How does a binder grip a surface where acidic and basic side chains lie next to exposed backbone and small nonpolar patches? That is the problem posed by this site of strands and loops on a 2'-5' RNA ligase superfamily protein from Nakamurella. The binder is a nanobody. All structures and outcomes here are computed predictions, with no binding measured.

Target: MPRLVVVLPLDPLPLGAGWHLNDWPLHVTVAPTFVIDAELPTVVGAVEPVMRSVPAFTVTAGPDEGFGRSGAIPVSLLEPSPILAGLHRALLGAIIGIGGVFDDPEYTGNHYRPHITMTKAARVHPGDRLHLRQATLVDMEPVGAERLRHVVRSWTLV

Starting nanobody: QVQLVESGGGLVQAGGSLRLSCAASESISSFDRMGWFRQAPGPEREFVATIFLDDGKTYYRNSVKGRFTISRDNAKNTVYLQMNNMKPEDTAVYYCAAKKNPGRFIYSSIDYWGQGTQVTVSS

A model of the two together, with the target as the first chain:
């Protein structure tokens, strides 16, 4: 069963772009990792109407925070965004509606904490205004390769 | 071109205060935002504080929040950094930075830098 995620990259990615799990480009996760027993066209058919209903929009980086068990995962929280929250909930509904199962459902909906994870190479700073203009569906284990990530669909937000 | 001139650096004891100034050679209202970075021994300038020049909204690095205050005086084309309750870890060269157009406030996107002013906090 495919493991998928929906993200908004800070810089647009080409279709078919791939990277090692440690080399994520900067992004905002809008639908966290889910597993589904369905073919890719079924997933795209559920997600695409949601993506086509959302314009390009701006979010603002807020304070730094530590995520994970020991707070060891450095992130930049985002200031509240009604567009982002609405997109998240619409994706949840669409994905659940076709039988998707989220790895960590307790961090969705009312407990969704939108953020950008820092890497050694890149981060955003408090107050940065970030124009989000692309959504991507990412395969977390393309061809059974657990350490690779691969863009399988993208949408330009207008 | 645009010049940014920092002043107000120096030596201060832990718990003390300093006020940095950054005077711009043109109207600061023409910029999207201004702010401060600092560099201790190490490879990169670290974000400290920023102010948006349209609405005056401010943002801070977590470790200085509540101790440092960024402000502006449009009439003097000057941005200030008031640094209170200073700690030895605040020791650095402080750089004024200005960005003309909207975007990320990172080293590679900054349009104008000041020369830097040394701040040293003794324990």
């Amino acid at each position: 069963m495919p493991r998928l995620v929906v993200v908004l990259p800070l810089d647009p990615l080409p279709l078919g772009a791939g990277w090692h799990l440690n080399d994520w480009p900067l992004h905002v996760t809008v639908a966290p990792t889910f597993v589904i027993d369905a073919e890719l066209p079924t997933v795209v058919g559920a997600v695409e109407p949601v993506m086509r209903s959302v314009p390009a929009f701006t979010v603002t980086a807020g304070p730094d925070e530590g995520f994970g068990r020991s707070g060891a995962i450095p992130v930049s929280l985002l200031e509240p965004s009604p567009i982002l929250a609405g997109l998240h909930r619409a994706l949840l509904g669409a994905i659940i509606g076709i039988g998707g199962v989220f790895d960590d459902p307790e961090y969705t909906g009312n407990h969704y904490r939108p953020h950008i994870t820092m890497t050694k190479a890149a981060r955003v700073h408090p107050g940065d205004r970030l124009h989000l203009r692309q959504a991507t569906l990412v395969d977390m284990e393309p061809v059974g390769a657990e350490r690779l990530r691969h863009v399988v669909r993208s949408w330009t937000l207008v | 071109q645009v010049q940014l001139v920092e002043s107000g650096g120096g030596l201060v004891q832990a718990g003390g205060s300093l006020r940095l100034s950054c005077a711009a050679s043109e109207s600061i209202s023409s910029f999207d935002r201004m702010g401060w970075f600092r560099q201790a021994p190490g490879p990169e300038r670290e974000f400290v504080a920023t102010i948006f020049l349209d609405d005056g909204k401010t943002y801070y690095r977590n470790s200085v929040k509540g101790r440092f205050t960024i402000s502006r005086d449009n009439a003097k084309n000057t941005v200030y950094l008031q640094m209170n309750n200073m700690k030895p870890e605040d020791t650095a060269v402080y750089y004024c930075a200005a960005k003309k157009n909207p975007g990320r406030f990172i080293y590679s996107s900054i349009d104008y830098w000041g020369q830097g002013t040394q701040v040293t906090v003794s324990s």

Numbering runs sequentially along each chain, without an antibody scheme. Every mutation is in the binder and is compared with the working design, the best so far.

## Trial 1: position 104

Q: The binder's R104, in CDR3, rests against target D128 and L130. Should R to Y at position 104 make binding worse?

A: Yes, predicted binding is far worse, and R104 stays. No reliable binding arrangement emerges, perhaps because a rigid, neutral ring cannot replace a flexible cation beside an aspartate.

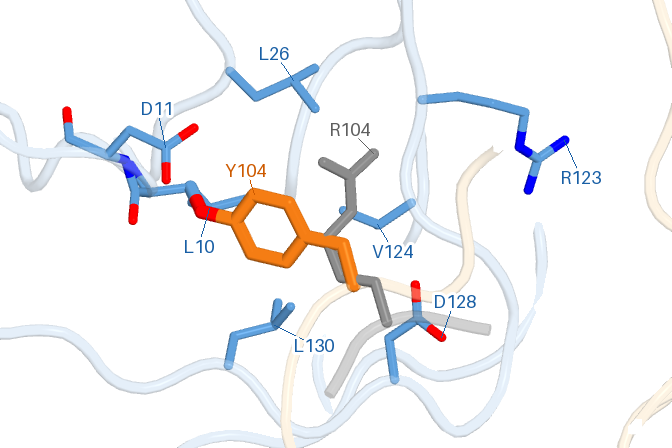
R to Y at position 104, with the old side chain gray, the new one orange and target residues, including D128 and L130, blue. Only one of the repeated predictions is pictured each time, with dashes for its possible hydrogen bonds; the text follows the consensus of the predictions, so the two can differ.

## Trial 2: position 104

Q: True or false: H beside target D128 and L130, from R to H at position 104, would boost affinity.

A: False; predicted affinity falls sharply, and arginine remains. The binder's placement becomes uncertain. Histidine, shorter and mostly uncharged, probably lacks the necessary reach or charge.

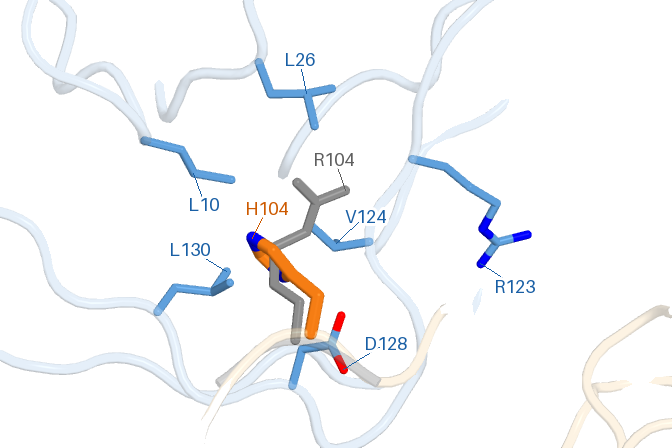
R to H at position 104, near target V124, D128 and L130.

## Trial 3: position 103

Q: G103 in CDR3 only grazes target D128 and R129. How does G to R at position 103 affect affinity?

A: Computed affinity decreases greatly, so glycine stays. The variant has no dependable fit; the loop may need glycine's small size or backbone freedom.

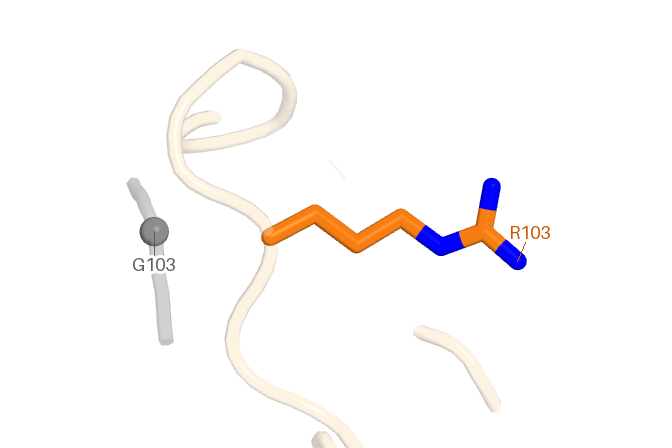
G to R at position 103, overlaid on the earlier design's pose.

## Trial 4: position 52

Q: F52 in CDR2 lies against target G127 and R129. Does F to W at position 52 sacrifice binding strength?

A: No, predicted strength improves, and W52 enters the working design. It still contacts R129 and hydrogen-bonds to G127's backbone, while binder R33 loses its own bond there. Binder D54 gains a salt bridge to R129, and R104 meets target V124. The indole probably helps by combining an aromatic face with a hydrogen-bond donor.

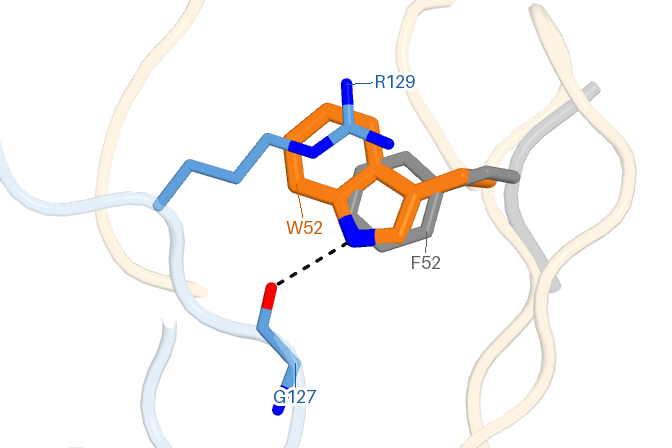
F to W at position 52, beside target G127 and R129.

## Trial 5: position 104

Q: Binder R104 now hydrogen-bonds to the target's R123 backbone and touches V124, D128 and L130. Is R to Q at position 104 likely to hurt the interaction?

A: Yes, severe harm is predicted, and the mutation is dropped. No trustworthy complex forms in the model, suggesting that polarity cannot substitute for arginine's length and charge.

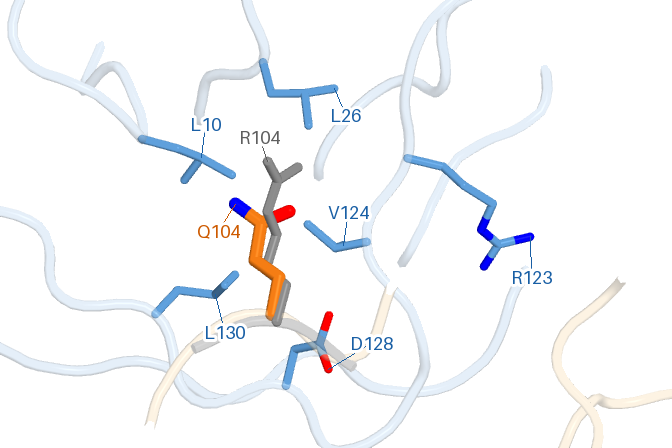
R to Q at position 104, near target R123, V124, D128 and L130.

## Trial 6: position 105

Q: F105 in CDR3 hydrogen-bonds through its backbone to target D128. True or false: F to L at position 105 would favor binding.

A: False; modelled binding is about the same, and F105 stays. The bond survives, plausibly because it needs no aromatic ring. Binder R104 trades its bond to target R123 for contact with L10 and a salt bridge with D11.

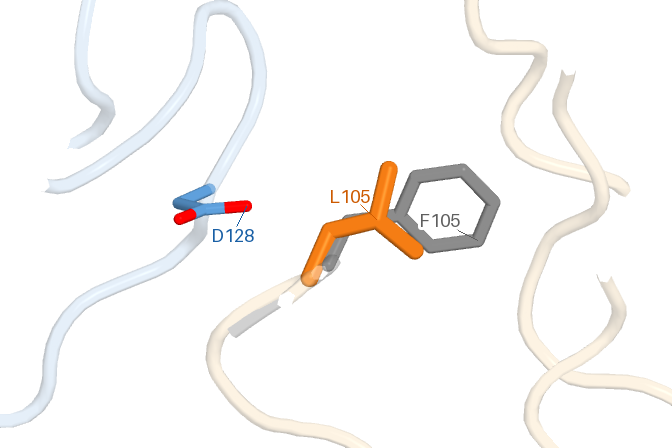
F to L at position 105, beside target D128.

## Trial 7: position 107

Q: Y107 in CDR3 makes no consistent target contact. Should Y to E at position 107 weaken binding?

A: No, the variant is expected to bind better and becomes the working design. E107 has no regular target partner either, so contacts do not explain the gain.

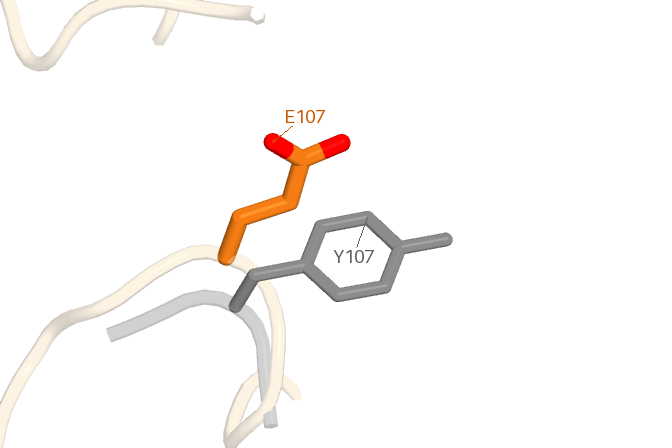
Y to E at position 107, with no target residue close enough to show.

## Trial 8: position 105

Q: Binder F105 has its backbone bond to target D128. True or false: F to Q at position 105 would raise affinity.

A: False; computed affinity drops steeply, and F105 remains. The binder shifts, with Q105 bonding to the backbones of target L10 and H131 and touching L130 and H131. Other contacts appear, but binder R104 loses target R123, V124 and D128. Since leucine is tolerated, a hydrophobic residue here may keep the loop in place.

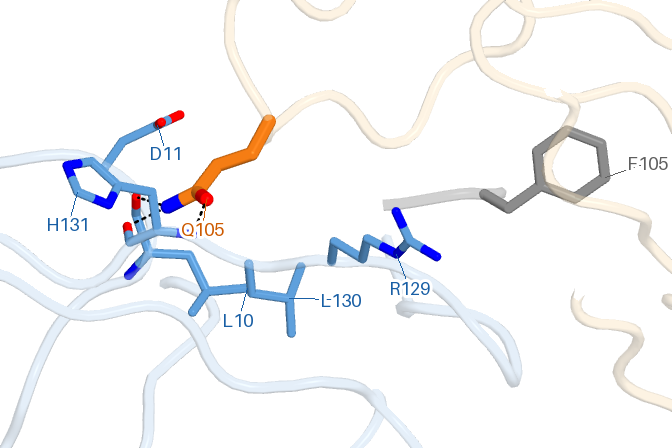
F to Q at position 105, with the old binder overlaid on the new pose near target L10, L130 and H131.

## Trial 9: position 55

Q: D55 in CDR2 forms a salt bridge with target R129. What does D to E at position 55 do to affinity?

A: Predicted affinity decreases, so D55 stays. The bridge persists, binder K57 gains another with target E79, and R104 touches target L130. These contacts leave the loss unexplained, though the longer side chain may cost more to immobilize.

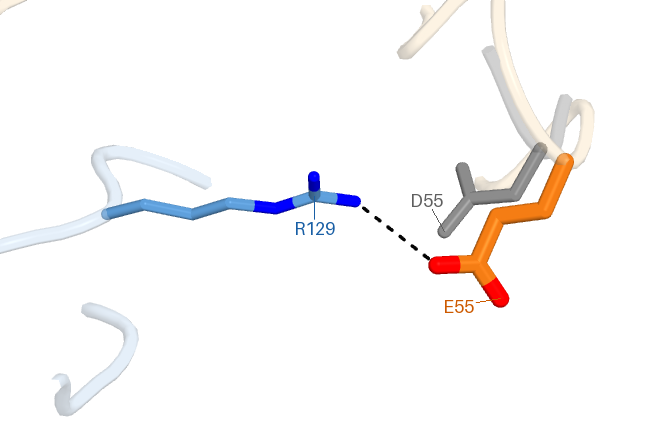
D to E at position 55, beside target R129.

## Trial 10: position 59

Q: Y59 in CDR2 nestles against target T60, E79, P126 and G127, hydrogen-bonding to E79. Does Y to N at position 59 cost binding strength?

A: Yes, much of the predicted strength is lost, and Y59 is retained. The variant finds no convincing placement. Asparagine is probably too small to cover this patch and reach E79.

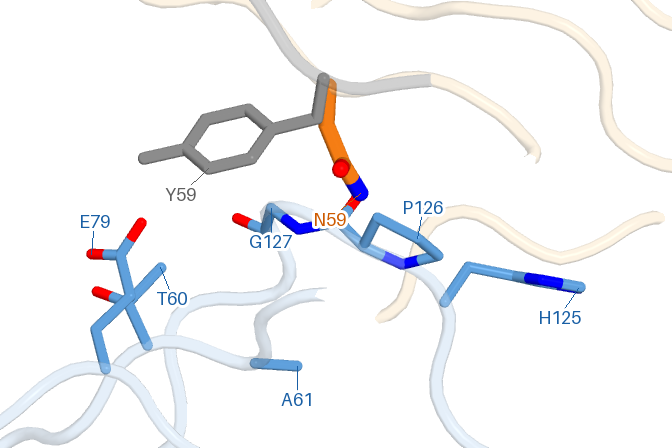
Y to N at position 59, overlaid on the earlier pose near target T60, E79, P126 and G127.

## Trial 11: position 50

Q: T50 in CDR2 just brushes target P126. Is T to V at position 50 likely to harm the interaction?

A: Yes, modelled binding suffers badly, and T50 stays. The complex becomes uncertain, which so light a contact cannot explain. Valine is similar in size, so threonine's hydroxyl may support the binder's own structure.

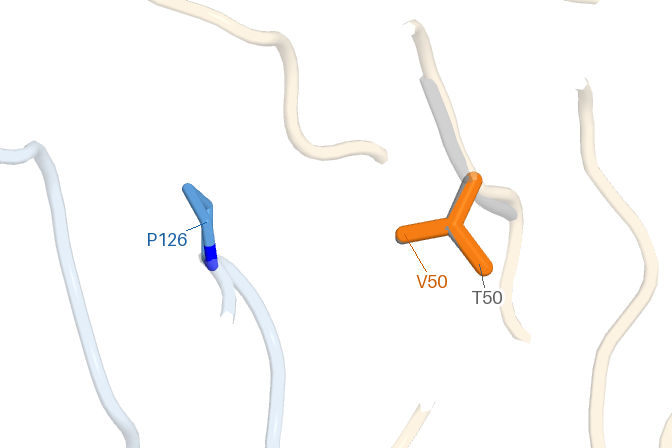
T to V at position 50, overlaid on the earlier pose beside target P126.

## Trial 12: position 52

Q: Binder W52 bonds to target G127's backbone and leans on R129. True or false: W to I at position 52 would favor binding.

A: False; it is predicted to disfavor binding, and W52 remains. I52 holds no lasting target contact. Binder R33, G103 and R104 make new polar contacts, but the salt bridges from R33 to target D128 and from D54 and D55 to target R129 vanish. An aromatic ring may help organize these charges.

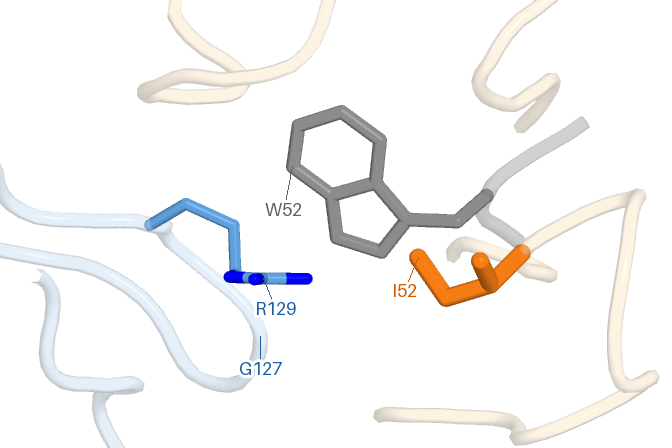
W to I at position 52, beside target G127 and R129.

## Trial 13: position 104

Q: With W52 and E107 in place, binder R104 bonds to target R123's backbone and touches V124 and D128. Should R to Y at position 104 worsen binding in this setting?

A: Yes, expected binding is again far worse, and R104 stays. No credible pose appears, suggesting that the accepted mutations do not relieve the need for arginine.

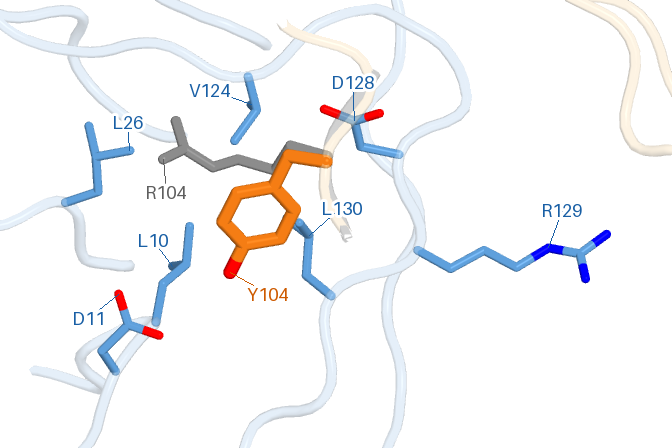
R to Y at position 104, near target V124, D128 and L130.

## Trial 14: position 52

Q: Binder W52 contacts target G127 and the positively charged R129. True or false: W to D at position 52 would boost affinity.

A: False; predicted affinity plunges, and tryptophan stays. The binding geometry is unresolved. An opposite charge near R129 apparently cannot compensate for losing the broad ring.

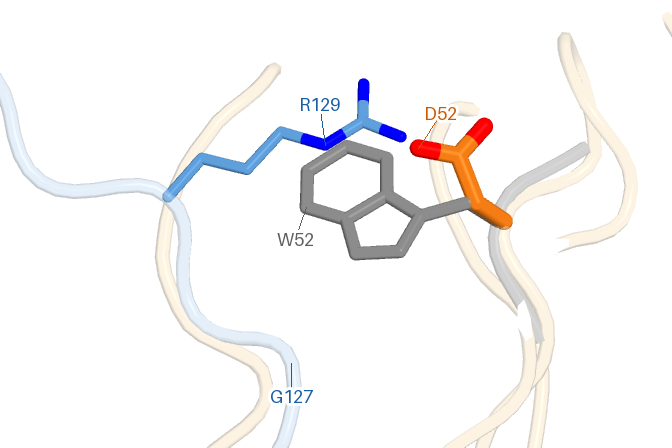
W to D at position 52, overlaid on the earlier pose beside target G127 and R129.

## Trial 15: position 33

Q: R33 in CDR1 hydrogen-bonds to target P126's backbone and forms a salt bridge with D128. How does R to M at position 33 affect affinity?

A: Computed affinity decreases greatly, so R33 remains. M33 merely skims target G127, although binder R104 gains contact with target L130. Losing both of arginine's polar interactions is the likely cause.

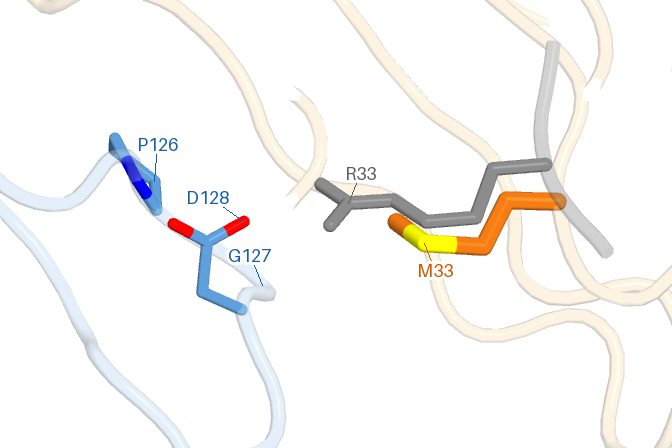
R to M at position 33, near target P126, G127 and D128.

## Trial 16: position 32

Q: D32 in CDR1 has no persistent target contact. Does D to L at position 32 sacrifice binding strength?

A: No, predicted strength improves, and L32 joins the working design. It too lacks a steady target partner, but neighboring R33 now also presses against target D128. Removing an adjacent negative charge may free R33 to engage more fully.

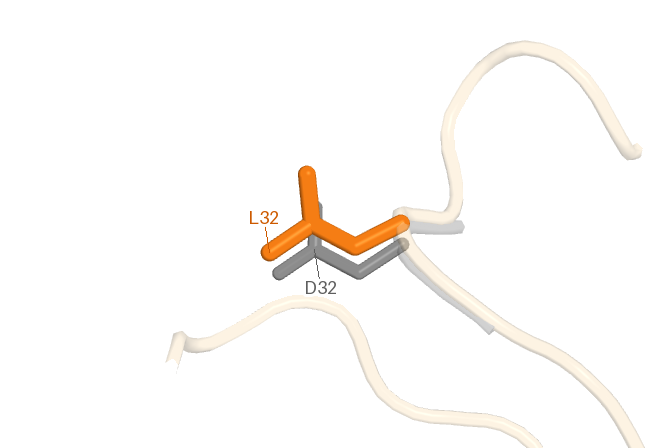
D to L at position 32, with no target residue close enough to show.

## What this target wants

The best design carries F to W at position 52, Y to E at position 107 and D to L at position 32. It is predicted to bind far better than the start, with a confidently modelled interface.

Final nanobody: QVQLVESGGGLVQAGGSLRLSCAASESISSFLRMGWFRQAPGPEREFVATIWLDDGKTYYRNSVKGRFTISRDNAKNTVYLQMNNMKPEDTAVYYCAAKKNPGRFIESSIDYWGQGTQVTVSS

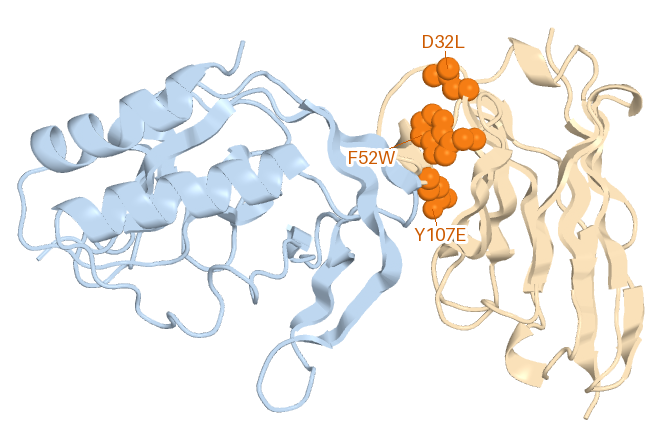
The final complex, with the target pale blue, the binder pale orange and the changed side chains as orange spheres.

The predictions favor a binder that surrounds the target's stretch from R123 to R129. Arginines at binder positions 33 and 104 meet target D128 and bond to nearby backbone. Tryptophan at 52 bonds to target G127 and lies against R129, which pairs with aspartates at 54 and 55. Tyrosine at 59 covers target T60, P126 and G127 while bonding to E79. Binder F47, N62 and I106 also make contacts but are untested.

Around this core, the predictions favor glycine at 103, threonine at 50 and a hydrophobic residue at 105, plus leucine at 32 and glutamate at 107, which probably act indirectly. They argue against neutralizing either arginine, replacing the rings at 52 or 59 with smaller side chains, lengthening D55 or putting glutamine at 105, even when new contacts appear in exchange.